Q: An asparagine near the end of a helix, beside a patch of methionines and valines, marks this site on the N-terminal domain of a resolvase from Pseudomonadota. The binder is a nanobody.

Target: MANQRIGYVRVSSLNQNPERQLDGIKLDKVFTDKASARNTNRPQLQAALNHIRSGDTLIVHSMDRLARNVEDMVKLVREMNDRGVSVNSLRRI

Starting nanobody: QVQLVESGGGVVQTGDSLMLSCTVSGHTSSINAMGWFRQTPRKQREFVAAIRTSDDSTIYGNSVKGRFTVSRDNAKNMVYLRMNSLKPEDTAVYFCAVALFPFKGDNIKPHVLYWGQGTQVTVSS

Predicted complex (target, then binder):
Amino acid sequence: MANQRIGYVRVSSLNQNPERQLDGIKLDKVFTDKASARNTNRPQLQAALNHIRSGDTLIVHSMDRLARNVEDMVKLVREMNDRGVSVNSLRRI
Amino acid sequence: QVQLVESGGGVVQTGDSLMLSCTVSGHTSSINAMGWFRQTPRKQREFVAAIRTSDDSTIYGNSVKGRFTVSRDNAKNMVYLRMNSLKPEDTAVYFCAVALFPFKGDNIKPHVLYWGQGTQVTVSS
């Protein structure tokens, strides 16, 4: 299925509701990671990246959901763009 | 893929004006700033000017403030650099750049997603 809108959400265990991060956005599928003191990995982000195809859009609330540092954010966005995938952030920087 | 193509470079005289253009094509949804850098053969790439895509706010390097103006045309995905009162010191290759985050002074190279190929500006005495 081309041109899907794929959401990625990363929440802390304490105060966030995944639905509220992307509230009001039409999405075909959502991948959610839960951050904790013991687990900083992003396995559902990797699953989202494996699911996404050329023509799809990856939607996040803000770019800091994708990586821990700016260098990794830039690398990921370049990779997605090179695959023909648009990366949209709802929050302005 | 995102591609940046600069145009408008050339040879001019001290005091002249020149306008550079950059066409940005491809997947632009991740771009939050557009701008210009310049480089001479013996120096590192210097920040010149940038514009934030969300509100068109601008920032300039100290050496060009008051003389250069950055602007853009959102409908055409173009960014411009109007260079007034050119000096021999402005001689450089000018690069268009687009970035994931808004430019913030000269600490912006890590934020650049794509660079253009560059266009030469030469200012004669």
């Amino acid at each position: 299925m081309a041109n899907q809108r794929i959401g990625y959400v990363r929440v802390s265990s304490l105060n966030q509701n995944p639905e509220r991060q992307l509230d009001g956005i039409k999405l075909d599928k959502v991948f959610t990671d839960k951050a904790s003191a013991r687990n900083t990995n992003r396995p559902q982000l990797q699953a989202a990246l494996n699911h996404i195809r050329s023509g799809d859009t990856l939607i996040v609330h803000s770019m800091d959901r994708l990586a821990r540092n700016v260098e990794d954010m830039v690398k990921l966005v370049r990779e997605m763009n090179d695959r023909g995938v648009s990366v949209n952030s709802l929050r302005r920087i | 893929q995102v591609q940046l193509v600069e145009s408008g470079g050339g040879v001019v005289q001290t005091g002249d004006s020149l306008m550079l253009s950059c066409t940005v094509s491809g997947h632009t949804s991740s771009i939050n700033a557009m701008g210009w850098f310049r480089q001479t053969p013996r120096k590192q790439r210097e920040f010149v000017a940038a514009i934030r895509t969300s509100d068109d706010s601008t920032i300039y390097g100290n050496s060009v403030k008051g003389r250069f103006t950055v602007s853009r045309d959102n409908a055409k995905n173009m960014v411009y650099l109007r260079m007034n009162s050119l000096k021999p010191e402005d001689t450089a290759v000018y690069f268009c750049a687009v970035a994931l985050f808004p430019f913030k002074g000269d600490n912006i190279k890590p934020h650049v997603l794509y660079w253009g190929q560059g266009t030469q500006v030469t200012v004669s005495s």

How do they meet?

A: These structures, and every gain or loss in binding, are computed predictions, not measurements. Numbering runs sequentially along each chain. The nanobody's CDR3 covers target Met63, Val70, Met73, Val74, Val77, Arg78 and Ile93, while CDR1 hydrogen bonds to the strand holding target Ser86 and Val87. Each step mutates the working design, the best nanobody so far.

Q: The first step combines p.Ser30Trp, p.Ser54Thr and p.Leu113Pro. Ser30 in CDR1 hydrogen bonds to target Val87's backbone, and Ser54 in CDR2 has no steady contact. Leu113 in CDR3 rests on target Val74 and Val77, its backbone bonding to Arg78. What happens?

A: The combination is predicted to destabilize the complex, and no reliable pose emerges. Losing the serine hydroxyl or constraining the backbone with proline could each matter, but their effects cannot be separated.

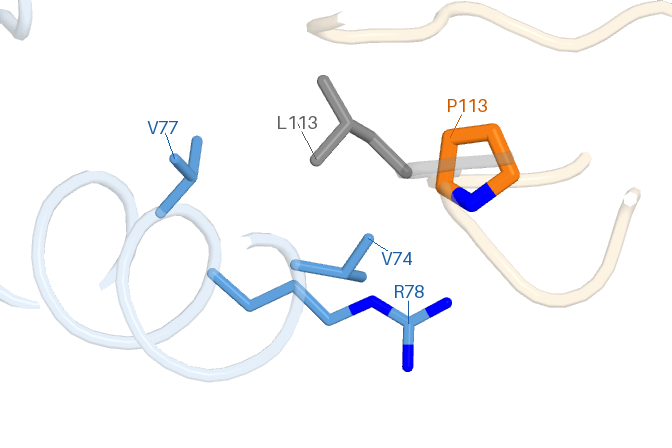
Binder p.Leu113Pro near target Val74, Val77 and Arg78, with the old side chain gray, the new one orange and target residues blue. Only one of the repeated predictions is pictured each time, with dashes for its possible hydrogen bonds; the text goes by what most predictions agree on, which may be fewer bonds.

Q: What about p.Pro102Val? This CDR3 proline lies against target Ile93.

A: It is predicted to destabilize the complex, leaving the binding pose uncertain. Valine is also hydrophobic, so the likely loss is proline's hold on the loop's shape.

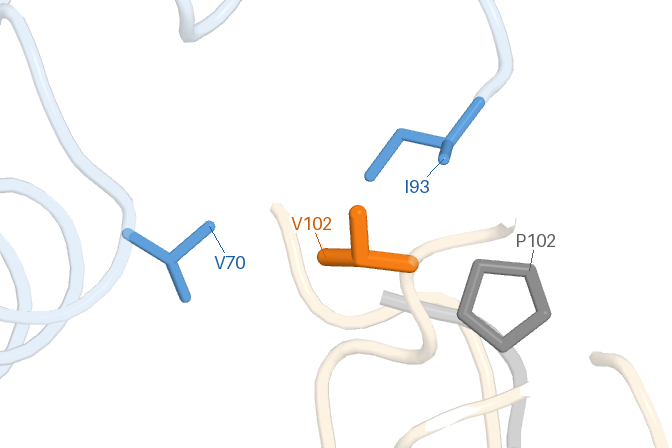
Binder p.Pro102Val, overlaid on the earlier pose, near target Val70 and Ile93.

Q: Tyr114 in CDR3 leans on target Arg78. How does p.Tyr114Pro fare?

A: The prediction is a destabilized complex with no dependable pose. Proline removes both the aromatic ring and a backbone NH, and either may be needed here.

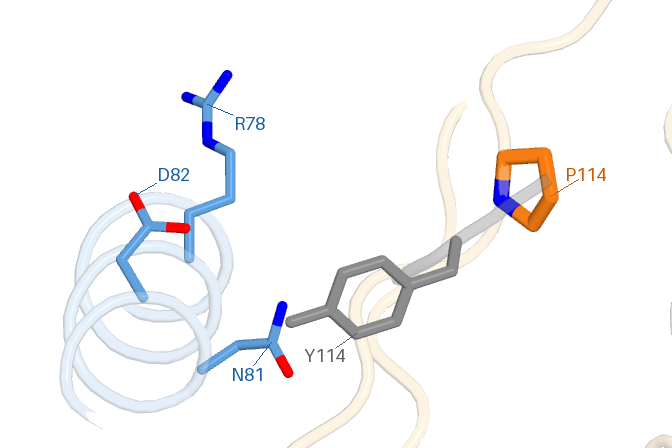
Binder p.Tyr114Pro near target Arg78, Asn81 and Asp82.

Q: And p.Leu113Asp, replacing the leucine against target Val74 and Val77?

A: Aspartate is predicted to destabilize the complex, and the nanobody cannot be placed with confidence. Burying a charge against valines is probably costly, even with target Arg78 nearby.

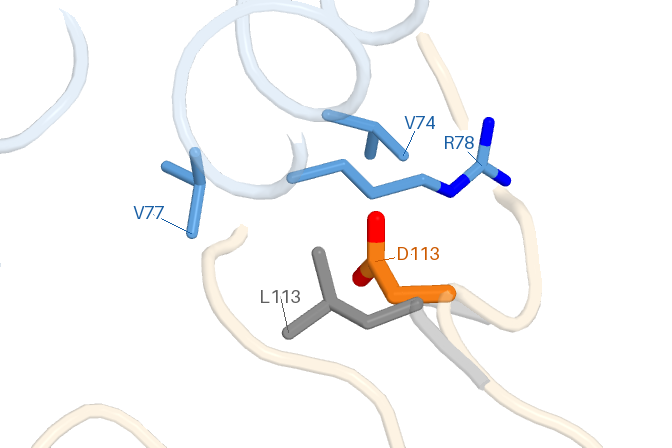
Binder p.Leu113Asp, overlaid on the earlier pose, near target Val74, Val77 and Arg78.

Q: Next come p.Ser30Asn, p.Phe101Tyr and p.Leu113Asn. Ser30 bonds to target Val87, Leu113 covers the helix valines, and Phe101 in CDR3 touches target Met63, Val70, Met73 and Ile93.

A: Together they are predicted to destabilize the complex, with no trustworthy pose. Polar groups arriving on a hydrophobic patch are a plausible cause, though no single mutation can be blamed. The starting sequence remains the working design.

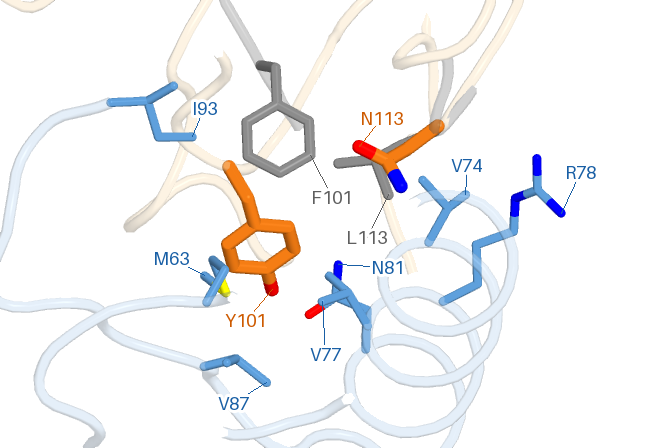
Binder p.Phe101Tyr and p.Leu113Asn, overlaid on the earlier pose, near target Met63, Val74, Val77, Arg78, Asn81, Val87 and Ile93.

Q: His111 in CDR3 sits against target Val70. What does p.His111Tyr do?

A: It is predicted to stabilize the complex and enters the working design. Tyrosine keeps the Val70 contact, and its larger ring may cover that nonpolar surface better. In CDR1, binder His27 gains contact with target Val85 and Ser29 a backbone bond to target Asn81, although binder Val112 loses its bond to target Arg78.

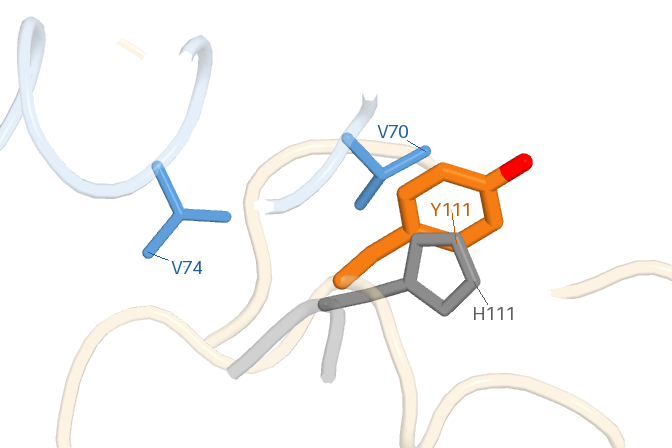
Binder p.His111Tyr near target Val70 and Val74.

Q: Take p.Ser54Gly, p.Leu100Arg and p.Tyr111Met together. Ser54 grazes target Arg92, Leu100 in CDR3 contacts target Met63 and Met73, and Tyr111 covers target Val70.

A: This set is predicted to destabilize the complex severely, and no clear pose survives. Arginine among methionines looks unfavorable, but the loss of the tyrosine ring or the added glycine could contribute.

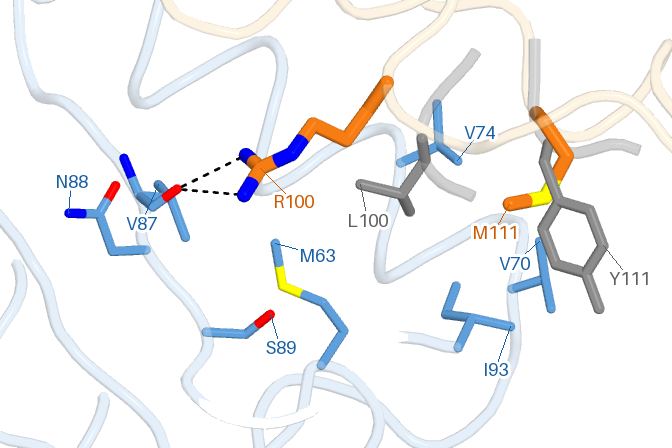
Binder p.Leu100Arg and p.Tyr111Met near target Met63, Val70, Val74, Val87, Asn88, Ser89 and Ile93.

Q: Tyr114 now lies on target Arg78 and hydrogen bonds to Asn81. What follows from p.Tyr114His?

A: Predicted stability is essentially unchanged, so tyrosine stays. Histidine preserves both interactions, suggesting that a smaller ring with a polar group can do the same job.

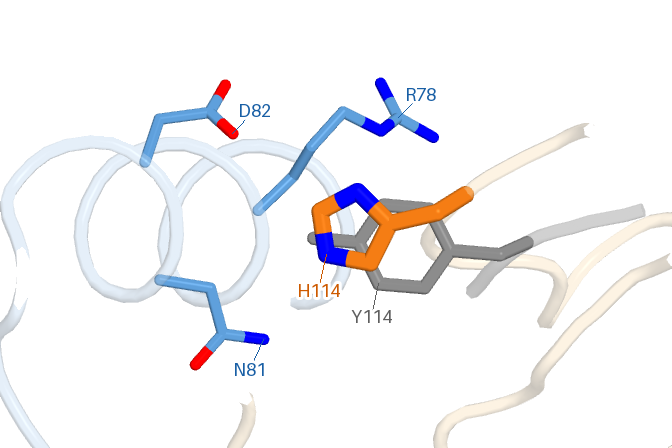
Binder p.Tyr114His near target Arg78, Asn81 and Asp82.

Q: And p.Tyr114Trp, with the same contacts to target Arg78 and Asn81 at stake?

A: Tryptophan is predicted to destabilize the complex. It touches Asn81 without the hydrogen bond and leaves Arg78, while binder His27 loses contact with target Asn81, Gly84 and Val85. The bulkier ring may disturb the neighboring CDR1.

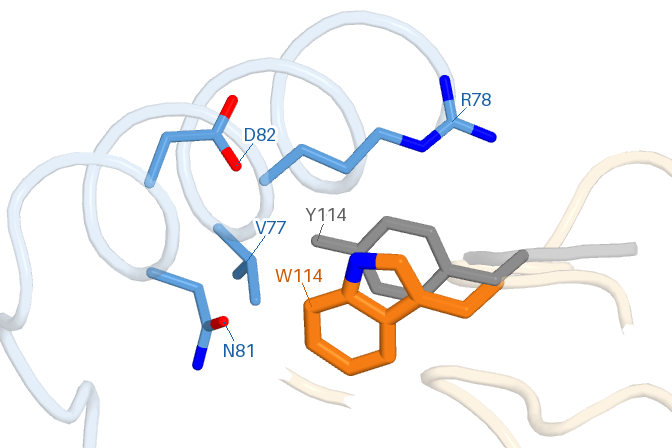
Binder p.Tyr114Trp near target Val77, Arg78, Asn81 and Asp82.

Q: Thr53 in CDR2 has no steady contact with the target. Does p.Thr53Arg matter?

A: Yes, it is predicted to destabilize the complex. Arginine finds no lasting partner either, and binder Ser29 loses its contacts with target Asn81 and Ser86. Nothing at position 53 itself explains this.

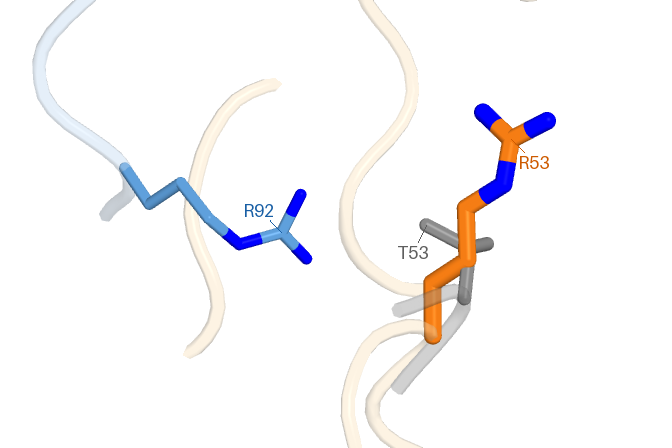
Binder p.Thr53Arg near target Arg92.

Q: Ser29 in CDR1 hydrogen bonds to target Asn81 and the Val87 backbone, and touches Ser86. What about p.Ser29Gly?

A: The mutation is predicted to stabilize the complex and is carried forward. Glycine only brushes target Asn81, Ser86 and Asn88, but binder His27 and Ser30 gain hydrogen bonds to Asn81. A small, flexible residue probably lets its neighbors settle around that asparagine.

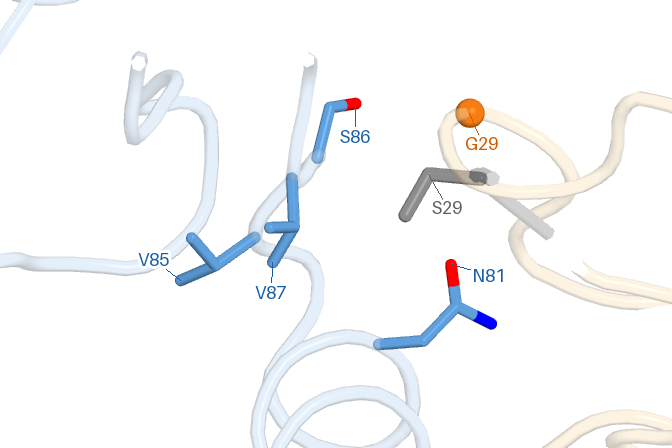
Binder p.Ser29Gly near target Asn81, Val85, Ser86 and Val87.

Q: Phe103 in CDR3 currently touches target Ile93. How does p.Phe103Leu turn out?

A: A stabilized complex is predicted, and leucine joins the working design. It makes no steady target contact, while binder Leu100 gains one with target Met73. Any benefit seems indirect, perhaps from easier seating of the loop.

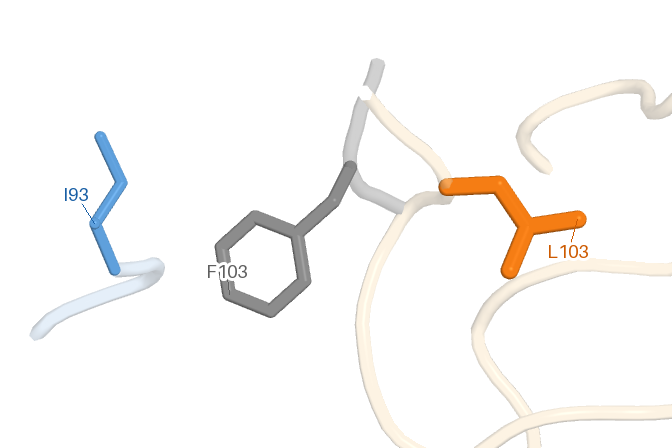
Binder p.Phe103Leu near target Ile93.

Q: Now p.Ala99Gly, p.Phe101Gly and p.Pro110Lys, all in CDR3. Ala99 has no steady contact, Phe101 touches target Met63, and Pro110 skims target Val70 and Val74.

A: The trio is predicted to stabilize the complex, and all three are kept. Neither glycine holds a target contact, and lysine only skims the same valines. However, binder Leu100 and Pro102 gain contact with target Ile93, and binder Arg52 with target Arg92. A more pliable loop may fit better, but the credit belongs to the group.

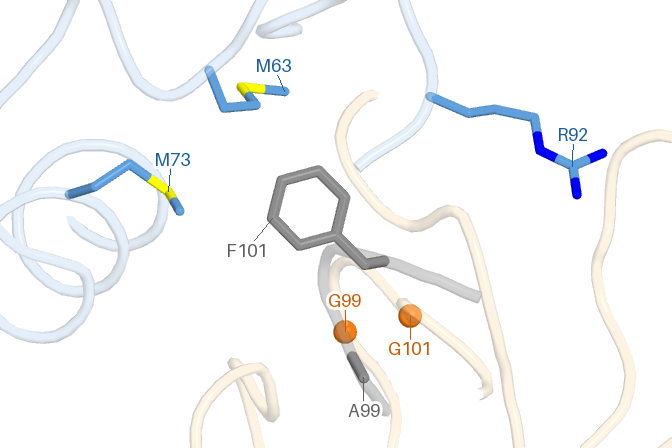
Binder p.Phe101Gly and p.Ala99Gly near target Met63, Met73 and Arg92.

Q: Consider p.Ser30Asp, p.Pro102Arg and p.Tyr114Arg. Ser30 now bonds to target Asn81 and the backbones of Val85 and Val87, and Pro102 rests on target Ile93. Tyr114 lies along target Arg78 and Asp82, bonding to both and to Asn81.

A: They are predicted to destabilize the complex sharply, leaving no credible pose. Each puts a charge where a neutral residue fits, so any of them could be responsible.

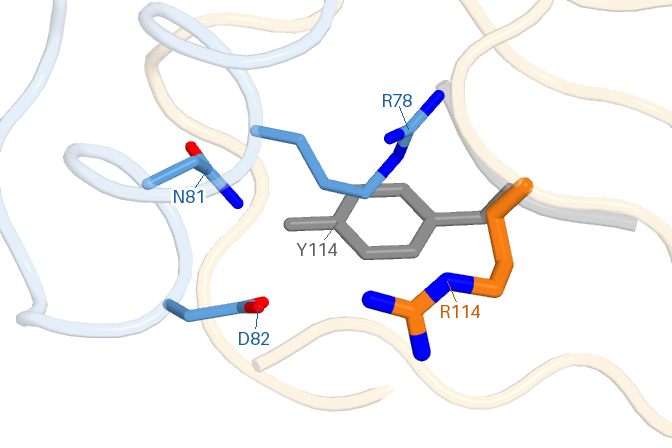
Binder p.Tyr114Arg, overlaid on the earlier pose, near target Arg78, Asn81 and Asp82.

Q: What does p.Ser30Ile do alone, given that serine's bonds to target Asn81, Val85 and Val87?

A: It is predicted to destabilize the complex greatly. Isoleucine touches Val87 but makes none of those bonds, and binder Val112 and Tyr114 lose hydrogen bonds to target Arg78. The spot appears to need a small hydroxyl side chain, consistent with the earlier combinations that replaced it.

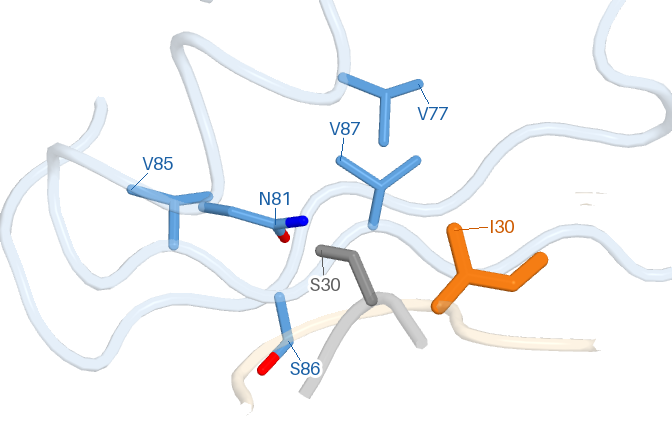
Binder p.Ser30Ile near target Val77, Asn81, Val85, Ser86 and Val87.

Q: Gly29 lightly brushes target Asn81, Ser86 and Asn88. And p.Gly29Arg?

A: Arginine is predicted to destabilize the complex. It only grazes Ser86, and binder Ser30 loses backbone bonds involving target Asn81 and Val85, despite a new salt bridge from binder Lys110 to target Glu71. As with serine, a side chain here seems to hinder Ser30.

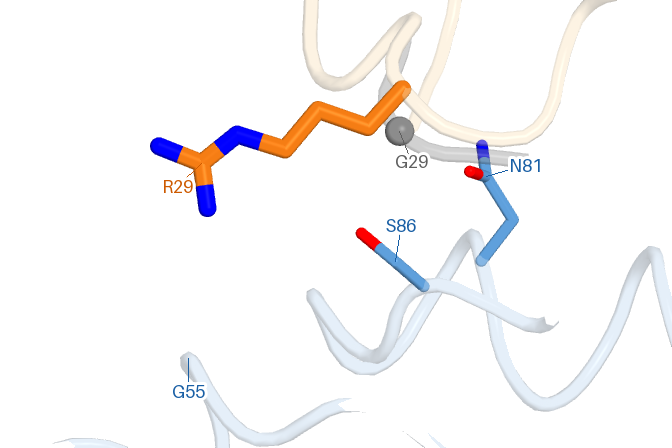
Binder p.Gly29Arg near target Gly55, Asn81 and Ser86.

Q: Leu100 nestles against target Met73, Val77 and Ile93. What comes of p.Leu100Trp?

A: The complex is predicted to be destabilized. Tryptophan keeps Met73 and Val77, reaches target Met63, Leu66 and Val87, and bonds to Val87's backbone. Yet it leaves Ile93, as does binder Tyr111, and binder Arg52 parts from target Arg92. Its bulk may displace neighboring contacts worth more than the new ones.

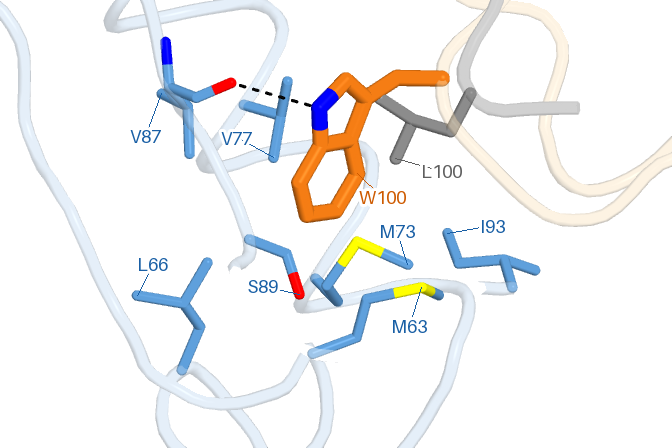
Binder p.Leu100Trp near target Met63, Leu66, Met73, Val77, Val87, Ser89 and Ile93.

Q: What about p.Tyr114Asn, replacing the ring that engages target Arg78, Asn81 and Asp82?

A: It is predicted to destabilize the complex heavily. Asparagine keeps no steady contact, and binder His27 and Ser30 lose their backbone bonds to target Asn81. Since histidine is tolerated, polarity alone seems insufficient without a suitably sized ring.

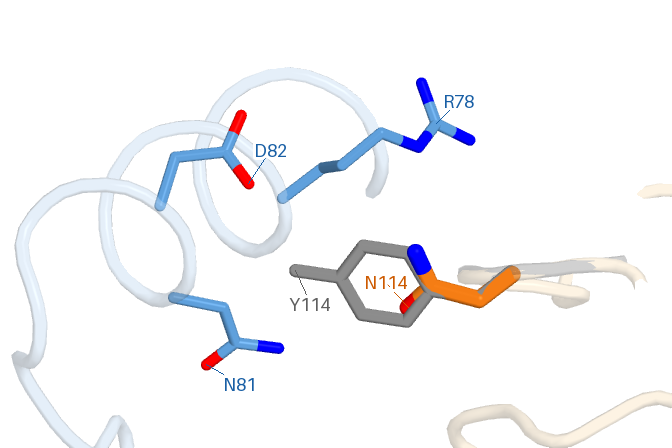
Binder p.Tyr114Asn near target Arg78, Asn81 and Asp82.

Q: Which design comes out best?

A: The working design carrying p.Ser29Gly, p.Ala99Gly, p.Phe101Gly, p.Phe103Leu, p.Pro110Lys and p.His111Tyr. It is predicted to form a far more stable complex than the start, with a confidently modelled interface.

Its sequence: QVQLVESGGGVVQTGDSLMLSCTVSGHTGSINAMGWFRQTPRKQREFVAAIRTSDDSTIYGNSVKGRFTVSRDNAKNMVYLRMNSLKPEDTAVYFCAVGLGPLKGDNIKKYVLYWGQGTQVTVSS

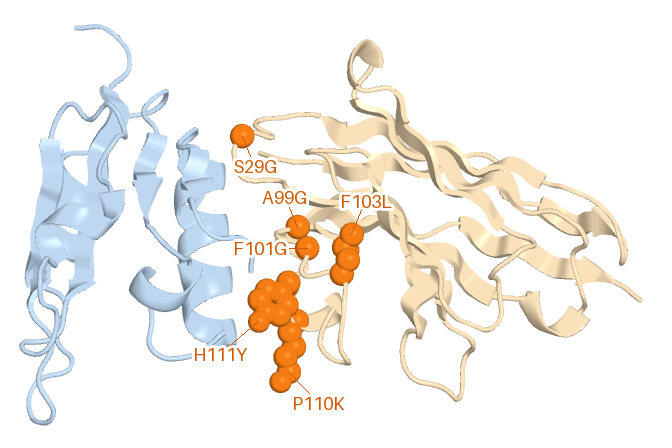
The final complex, with the target pale blue, the binder pale orange and side chains that differ from the start as orange spheres.

Q: What does this target want from a binder?

A: The predictions favor a polar network around target Asn81 beside a snug hydrophobic patch. Binder His27, Ser30 and Tyr114 converge on Asn81, with Ser30 also bonding to the backbone of target Val85 and Val87. That favors serine at binder position 30, glycine at 29, and a medium-sized polar ring at 114, tyrosine or histidine.

On the patch formed by target Val70, Met73, Val77 and Ile93, they favor binder Leu100, Pro102, Tyr111 and Leu113, with the backbone of Val112 and Leu113 bonding to target Arg78. Phenylalanines at binder positions 101 and 103 appear dispensable.

They disfavor charge at binder position 113, bulk at 29 or 30, arginine at 53, valine at 102, proline or asparagine at 114, and tryptophan at 100 or 114, even when a larger side chain touches more of the target.